Side-chain replacements in an antibody Fv against a PEP-utilising enzyme mobile domain

The target was a PEP-utilising enzyme mobile domain-containing protein from Bacteria candidate phyla.

Target sequence: MQQIKGFAGSQGSVTDIARVLLDINEIGKFEAGNILVTVSTSPQWTPIMRLASAIVTDIGGSLSHAAIVSREFGIPAVVGTKKATKTIKDGQKITVDGSKGIVYLS

Starting Fv, with the heavy (H:) and light (L:) chains each numbered sequentially: VH: QVQLQQPGAELVRPGASVKLSCKASGYTFTDYYMNWFKQRPDQGLEWIGRIYAYSLNTHYNQKFKDKAILTVDRSSSTAYMQLSSLTSEDSAVYYCTRADAYKSGFTPFAYWGQGTSVTVSS VL: DVVMTQTPLSLPVSLGDQASISCRSSQTLLQLLLRRHYHWYLQKPGQSPKLLIYKVSNRASGVPDRFSGSGSGTDFTLKISRVEAEDLGVYFCSQKVELPFTFGGGTKLEIK

A model of the two together, with the target as the first chain:
């Protein structure tokens, strides 16, 4: 089982379908309940983050926008993975363990 | 050919529970959510919730959180919805449905069961 | 919840008529997602709903070109250029942007 390490952004664990969004213009492929995989988040991402079952980012730490907003929404997050957007395939089943800061690939 | 098979009818007493089934074939059951809808006569469709057959994750419409419990049996590729504390307001046709292929984020409800007509008779 | 409001609720027509059904979404948030997740379904008497139009304007497989969809913002329209007997039934619009997923109340297309 392949895994990607990052930092624990927001505790919890979920297994669901990943959508890899490299910029905000790709939000049309996101559906409520998907796992959002992106480079980083900022306030313009907040509406789509509200719909996500989990968040995974390449960049950021425990005080990043992604981590802080995920904790406010009560959804799992792994941040600072460096390579999640390049490793995870769009539509892939993944497990986000926000408590351990690990993403498991199927 | 994706198929979702539901029994045609259930007659139940007020206050009882019923467990509705939806047997899936023609696709990898664990790759998709199974969704459930309620339709009362001459009324619209109400989304009840969905269950991801791989992880057992569920999402419920708040209106149905205390009414419906969604489960699956992966070995038989069958989804279930248990409805509890039945009243006449629960008399309806209940559909299971699967979204279209999960590519590009465009997943309308493409595959529907034939529906189970539940009648709650006092 | 996102409320989908359809008009009219009943649409009596003669065969060969043009028909038009409107649907309005109660929320404008995430409008880019709304267009990609707005769909129309047809439920013929005694049958399950069937996908008719997806992403506002794209016909599902096997749907005749007399059906067309359009819209922008929160306002969407389904048109049938020449109604045939097989088109009779109840039409629903829907959104899959936010949970709970919601459908309009339906428009019954019927012979007057």

All structures and effects described here were computed rather than measured, and real binding may differ.

The first variant, L:E98->K in CDR-L3, was predicted to bind far worse than the starting design. The glutamate had rested against target L51, but with lysine the complex could no longer be placed with confidence. Target R50 adjoins L51, so a positive charge may have been unwelcome there, although the uncertain structure could not confirm this. The starting design remained the parent sequence.

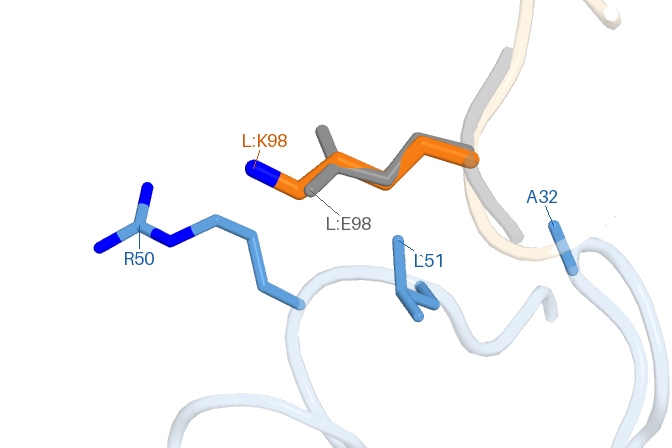
L:E98->K near target A32, R50 and L51, with the old side chain in gray, the new one in orange and target residues in blue. Each close-up shows one of several predicted models, with close polar atoms joined by dashes; the discussion ignores those that don't recur across predictions.

At the next position in CDR-L3, L:L99->F was predicted to bind far better. Leucine had contacted only target A32, whereas phenylalanine covered both A32 and G33. Alanine and glycine leave the backbone of a loop accessible, and a flat aromatic ring probably lay across this surface more fully than a branched side chain could. The variant became the parent sequence.

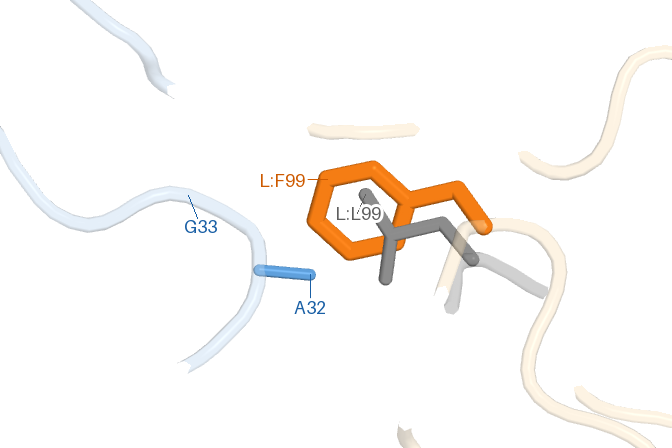
L:L99->F beside target A32 and G33.

H:Y102->E, in CDR-H3, left predicted binding about the same. The tyrosine had packed against target I17, while the glutamate found no consistent partner. That an aromatic contact could be given up so cheaply suggested that it contributed little. The parent sequence kept its tyrosine.

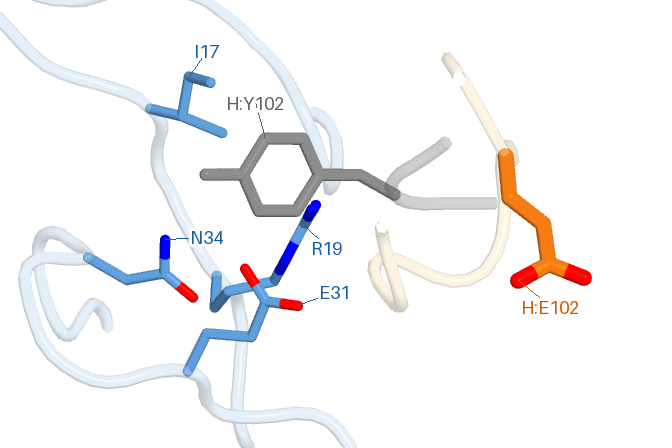
H:Y102->E with target I17, R19, E31 and N34.

Nor did L:Q31->L, in CDR-L1, appreciably alter predicted binding. Neither glutamine nor leucine made lasting contact with the target, so the added hydrophobic surface apparently had nothing to cover. Nearby L:L34 gained a contact with target I27, without evident benefit, and the replacement was not kept.

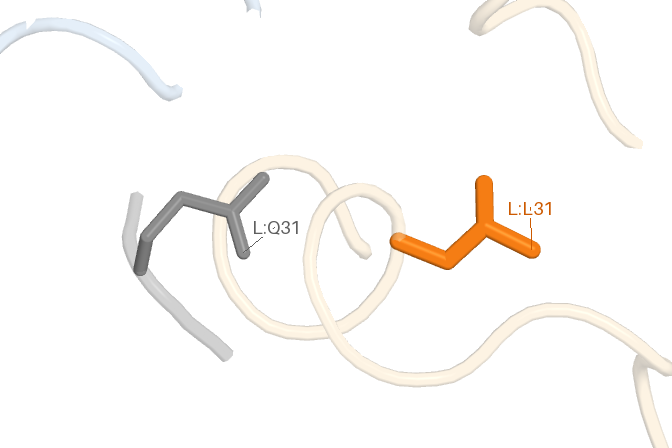
L:Q31->L, with the old binder superimposed on the new pose and no target residue near enough to be drawn.

With H:G105->K in CDR-H3, the Fv was predicted to bind far worse. The glycine had only grazed target R19 and K29, and the lysine variant yielded no reliable binding arrangement. Glycine takes up minimal space and permits backbone angles that other residues resist, so a long side chain may have crowded the site or distorted the loop. Repulsion from the two basic target residues could have added to the cost. The parent sequence was unchanged.

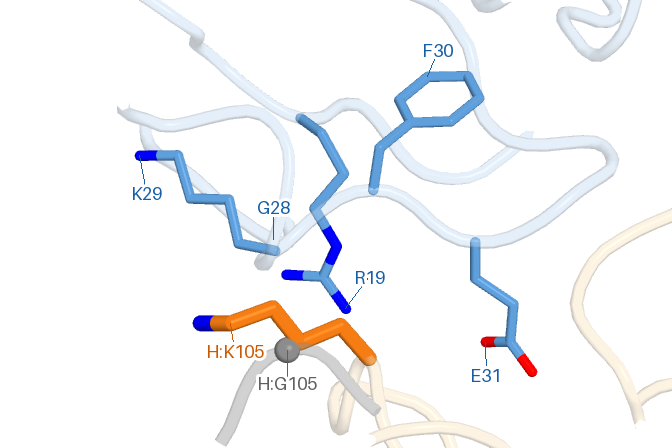
H:G105->K with target R19, G28, K29, F30 and E31.

The CDR-L1 variant L:R36->N was predicted to bind better. Arginine had lain against target G28, and the shorter asparagine made no steady contact of its own, but L:L29 now reached target P47. The gain may have come from letting the loop settle differently, or from removing a positive charge near target K29. This replacement joined L:L99->F in the parent sequence.

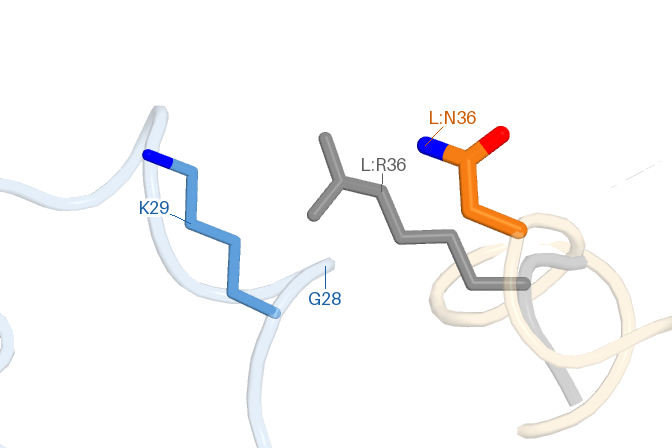
L:R36->N near target G28 and K29.

H:Y102->E was then tried in this new background, and predicted binding again stayed about level. Here the tyrosine had contacted target I17, R19 and G91. The glutamate retained the I17 contact and formed a hydrogen bond to R19 through its own backbone, with no salt bridge despite the complementary charges. The position seemed tolerant of quite different side chains, and tyrosine stayed in place.

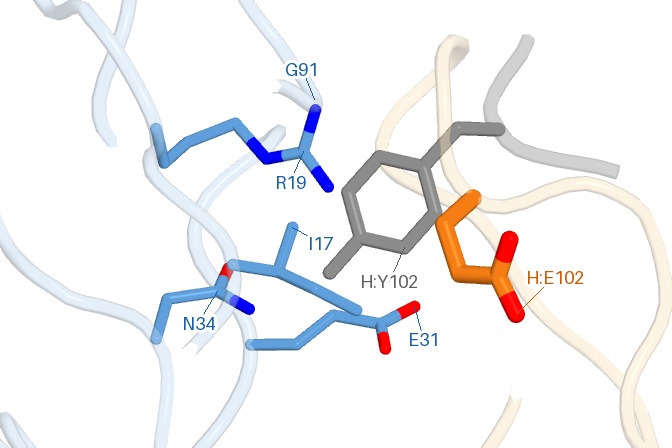
H:Y102->E with target I17, R19, E31, N34 and G91.

In CDR-H2, H:S55->Y was predicted to bind far worse. Serine had sat against target T15, in a strand, and hydrogen-bonded to its backbone. Tyrosine packed against target V14 and T15 but lacked that bond, and H:N57 lost its own bond to the T15 backbone. The bulky ring probably disturbed a close polar fit, for which neither its packing nor a new contact between L:L33 and target I27 compensated. It was not carried forward.

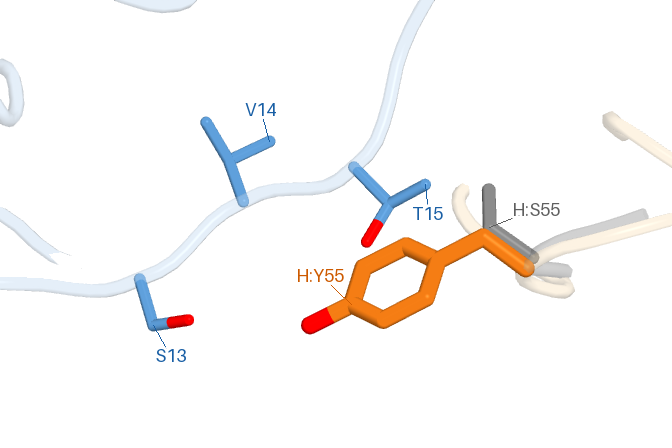
H:S55->Y beside target S13, V14 and T15.

Little change in predicted binding followed H:T107->N in CDR-H3. Like threonine, asparagine hydrogen-bonded to target E31 through both backbone and side chain, though it packed less against that residue. Around it, H:G105 and H:F106 gained backbone hydrogen bonds with target G28 and F30, respectively, and H:F106 also packed against F30. Meanwhile L:H37 lost its bonds to the same two target residues, and L:L34 left G28. These exchanges apparently balanced out, and the parent sequence retained threonine.

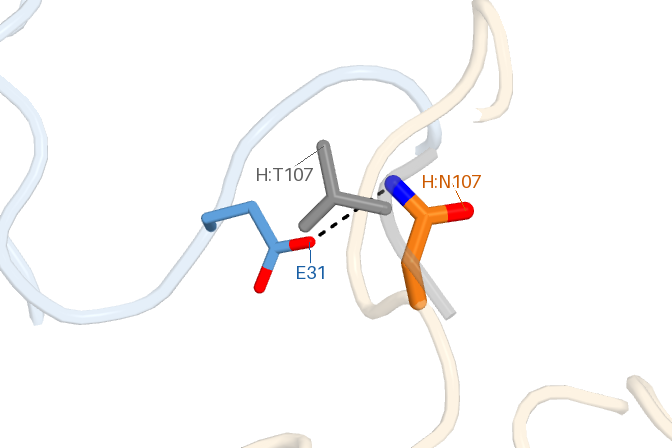
H:T107->N beside target E31.

The variant H:S55->D was predicted to bind far worse. Aspartate kept a hydrogen bond to the backbone of target T15 but no longer packed against it, and the bond from H:N57 to T15 again disappeared. Farther away, H:T107 lost its backbone bond to target E31 and L:F99 lost contact with target G33, while H:Y52 and L:L33 gained contacts with target T15 and I27, respectively. Even this modestly larger side chain seemed to shift the fit, perhaps aggravated by its charge near target D16. Serine was retained.

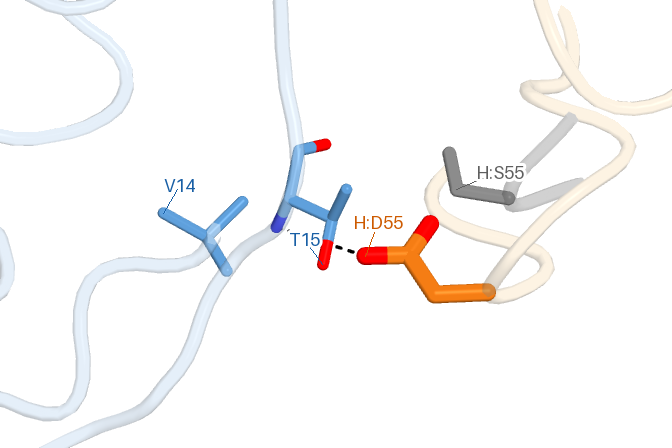
H:S55->D beside target V14 and T15.

Lengthening a neighbouring CDR-H2 side chain with H:N57->Q gave a variant predicted to bind worse. Asparagine had hydrogen-bonded to target D16 and to the backbone of T15. Glutamine merely brushed target V14, and the bond from H:S55 to T15 vanished too. The extra methylene probably carried the amide past its partners, so the parent sequence stayed as it was.

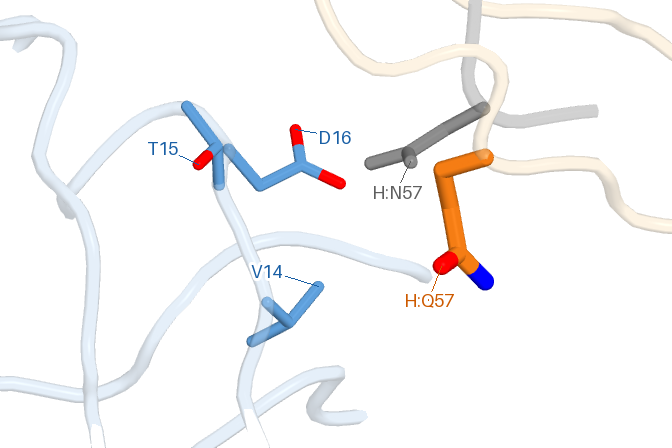
H:N57->Q with target V14, T15 and D16.

H:Y54->Q, in the same loop, was also predicted to bind worse. The tyrosine had spanned target T15 and K93. Glutamine stayed against K93 and added a hydrogen bond to it, but gave up T15. A bond to a lysine that water can readily solvate was probably worth less than the broad packing of the ring, and the replacement was dropped.

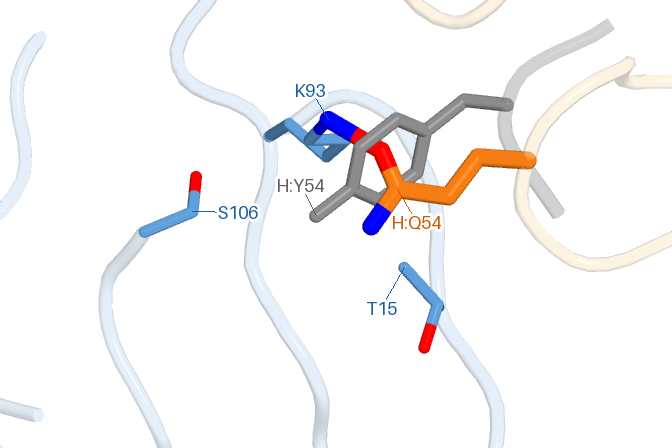
H:Y54->Q with target T15, K93 and S106.

The Fv carrying H:S55->T was predicted to bind worse, though by less than with tyrosine or aspartate. Threonine still packed against target T15, yet neither it nor H:N57 hydrogen-bonded to the T15 backbone. One added methyl group was apparently enough to misalign the hydroxyl. All three replacements thus pointed to a site suited to the small size of serine, which remained in the parent sequence.

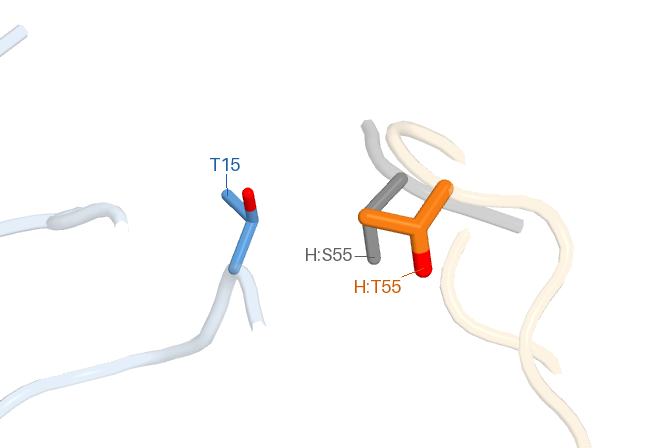
H:S55->T beside target T15.

In CDR-H3, H:F106->S was predicted to bind better. Phenylalanine had leaned on target K29, whereas serine donated a hydrogen bond to target E31. In CDR-L1, L:L33 gained a contact with target I27 as L:L34 lost one with G28. A small hydroxyl group probably suited this charged patch better than a large hydrophobic ring. The variant became the parent sequence.

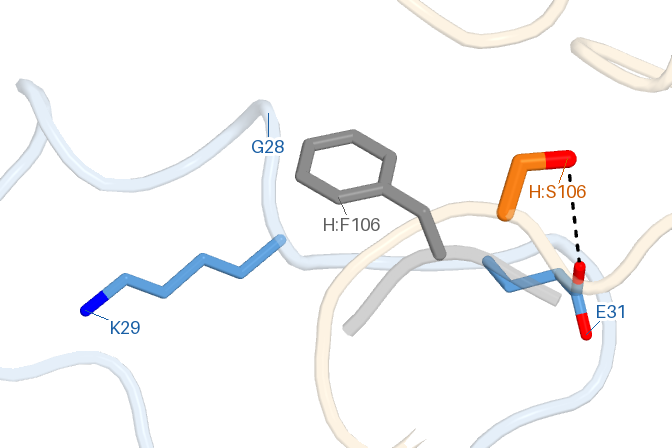
H:F106->S with target G28, K29 and E31.

Next to that serine, H:G105->D was predicted to bind worse. In this parent sequence the glycine backbone had hydrogen-bonded to target R19 and to the backbone of K29. Aspartate lost both bonds and only skimmed target G28 and K29. Since lysine and aspartate were both unfavorable, charge alone could not explain the preference, and the loop more likely needed the compactness or flexibility of glycine. The replacement was not kept.

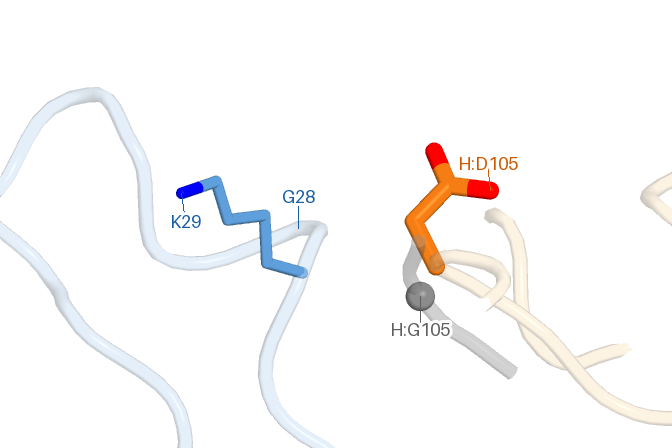
H:G105->D near target G28 and K29.

The best design overall was therefore L:L99->F + L:R36->N + H:F106->S. It was predicted to bind far better than the starting design, with a confidently modelled interface.

Final Fv sequence: VH: QVQLQQPGAELVRPGASVKLSCKASGYTFTDYYMNWFKQRPDQGLEWIGRIYAYSLNTHYNQKFKDKAILTVDRSSSTAYMQLSSLTSEDSAVYYCTRADAYKSGSTPFAYWGQGTSVTVSS VL: DVVMTQTPLSLPVSLGDQASISCRSSQTLLQLLLRNHYHWYLQKPGQSPKLLIYKVSNRASGVPDRFSGSGSGTDFTLKISRVEAEDLGVYFCSQKVEFPFTFGGGTKLEIK

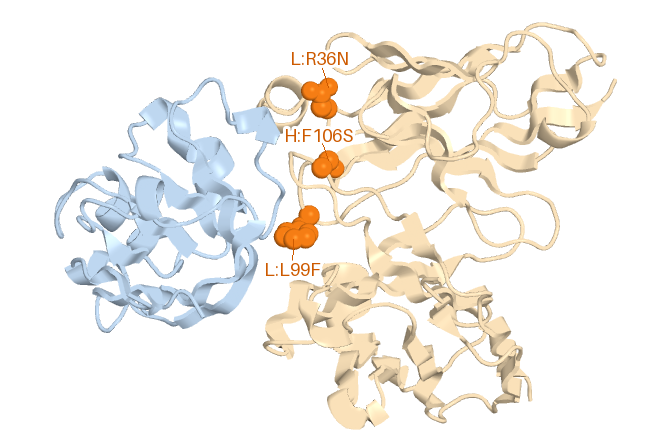
The whole final complex, with the target in pale blue, the binder in pale orange and the side chains that differ from the start as orange spheres.

Taken together, the predictions favored precise polar contacts along the target strand at T15 and D16, made by serine at H:55 and asparagine at H:57, with an aromatic ring at H:54 spanning target T15 and K93. At target R19, K29 and E31 they favored a compact CDR-H3, with glycine at H:105 for backbone hydrogen bonds and small polar donors at H:106 and H:107. Target A32 and G33 were better covered by phenylalanine than by leucine at L:99, and asparagine was preferred to arginine at L:36.

The final model also held salt bridges from H:D31 to target K93 and from L:K96 to target E31, hydrogen bonds from H:Y33, H:R50 and L:H37 to target D16, A32 and F30, respectively, and CDR-L1 leucines against target I27, P47, I48 and L51, although none of these binder residues was itself replaced. H:102 and L:31 tolerated the replacements tried. The predictions argued against anything larger than serine at H:55, a longer amide at H:57, loss of the ring at H:54, a side chain of either charge at H:105, and lysine at L:98.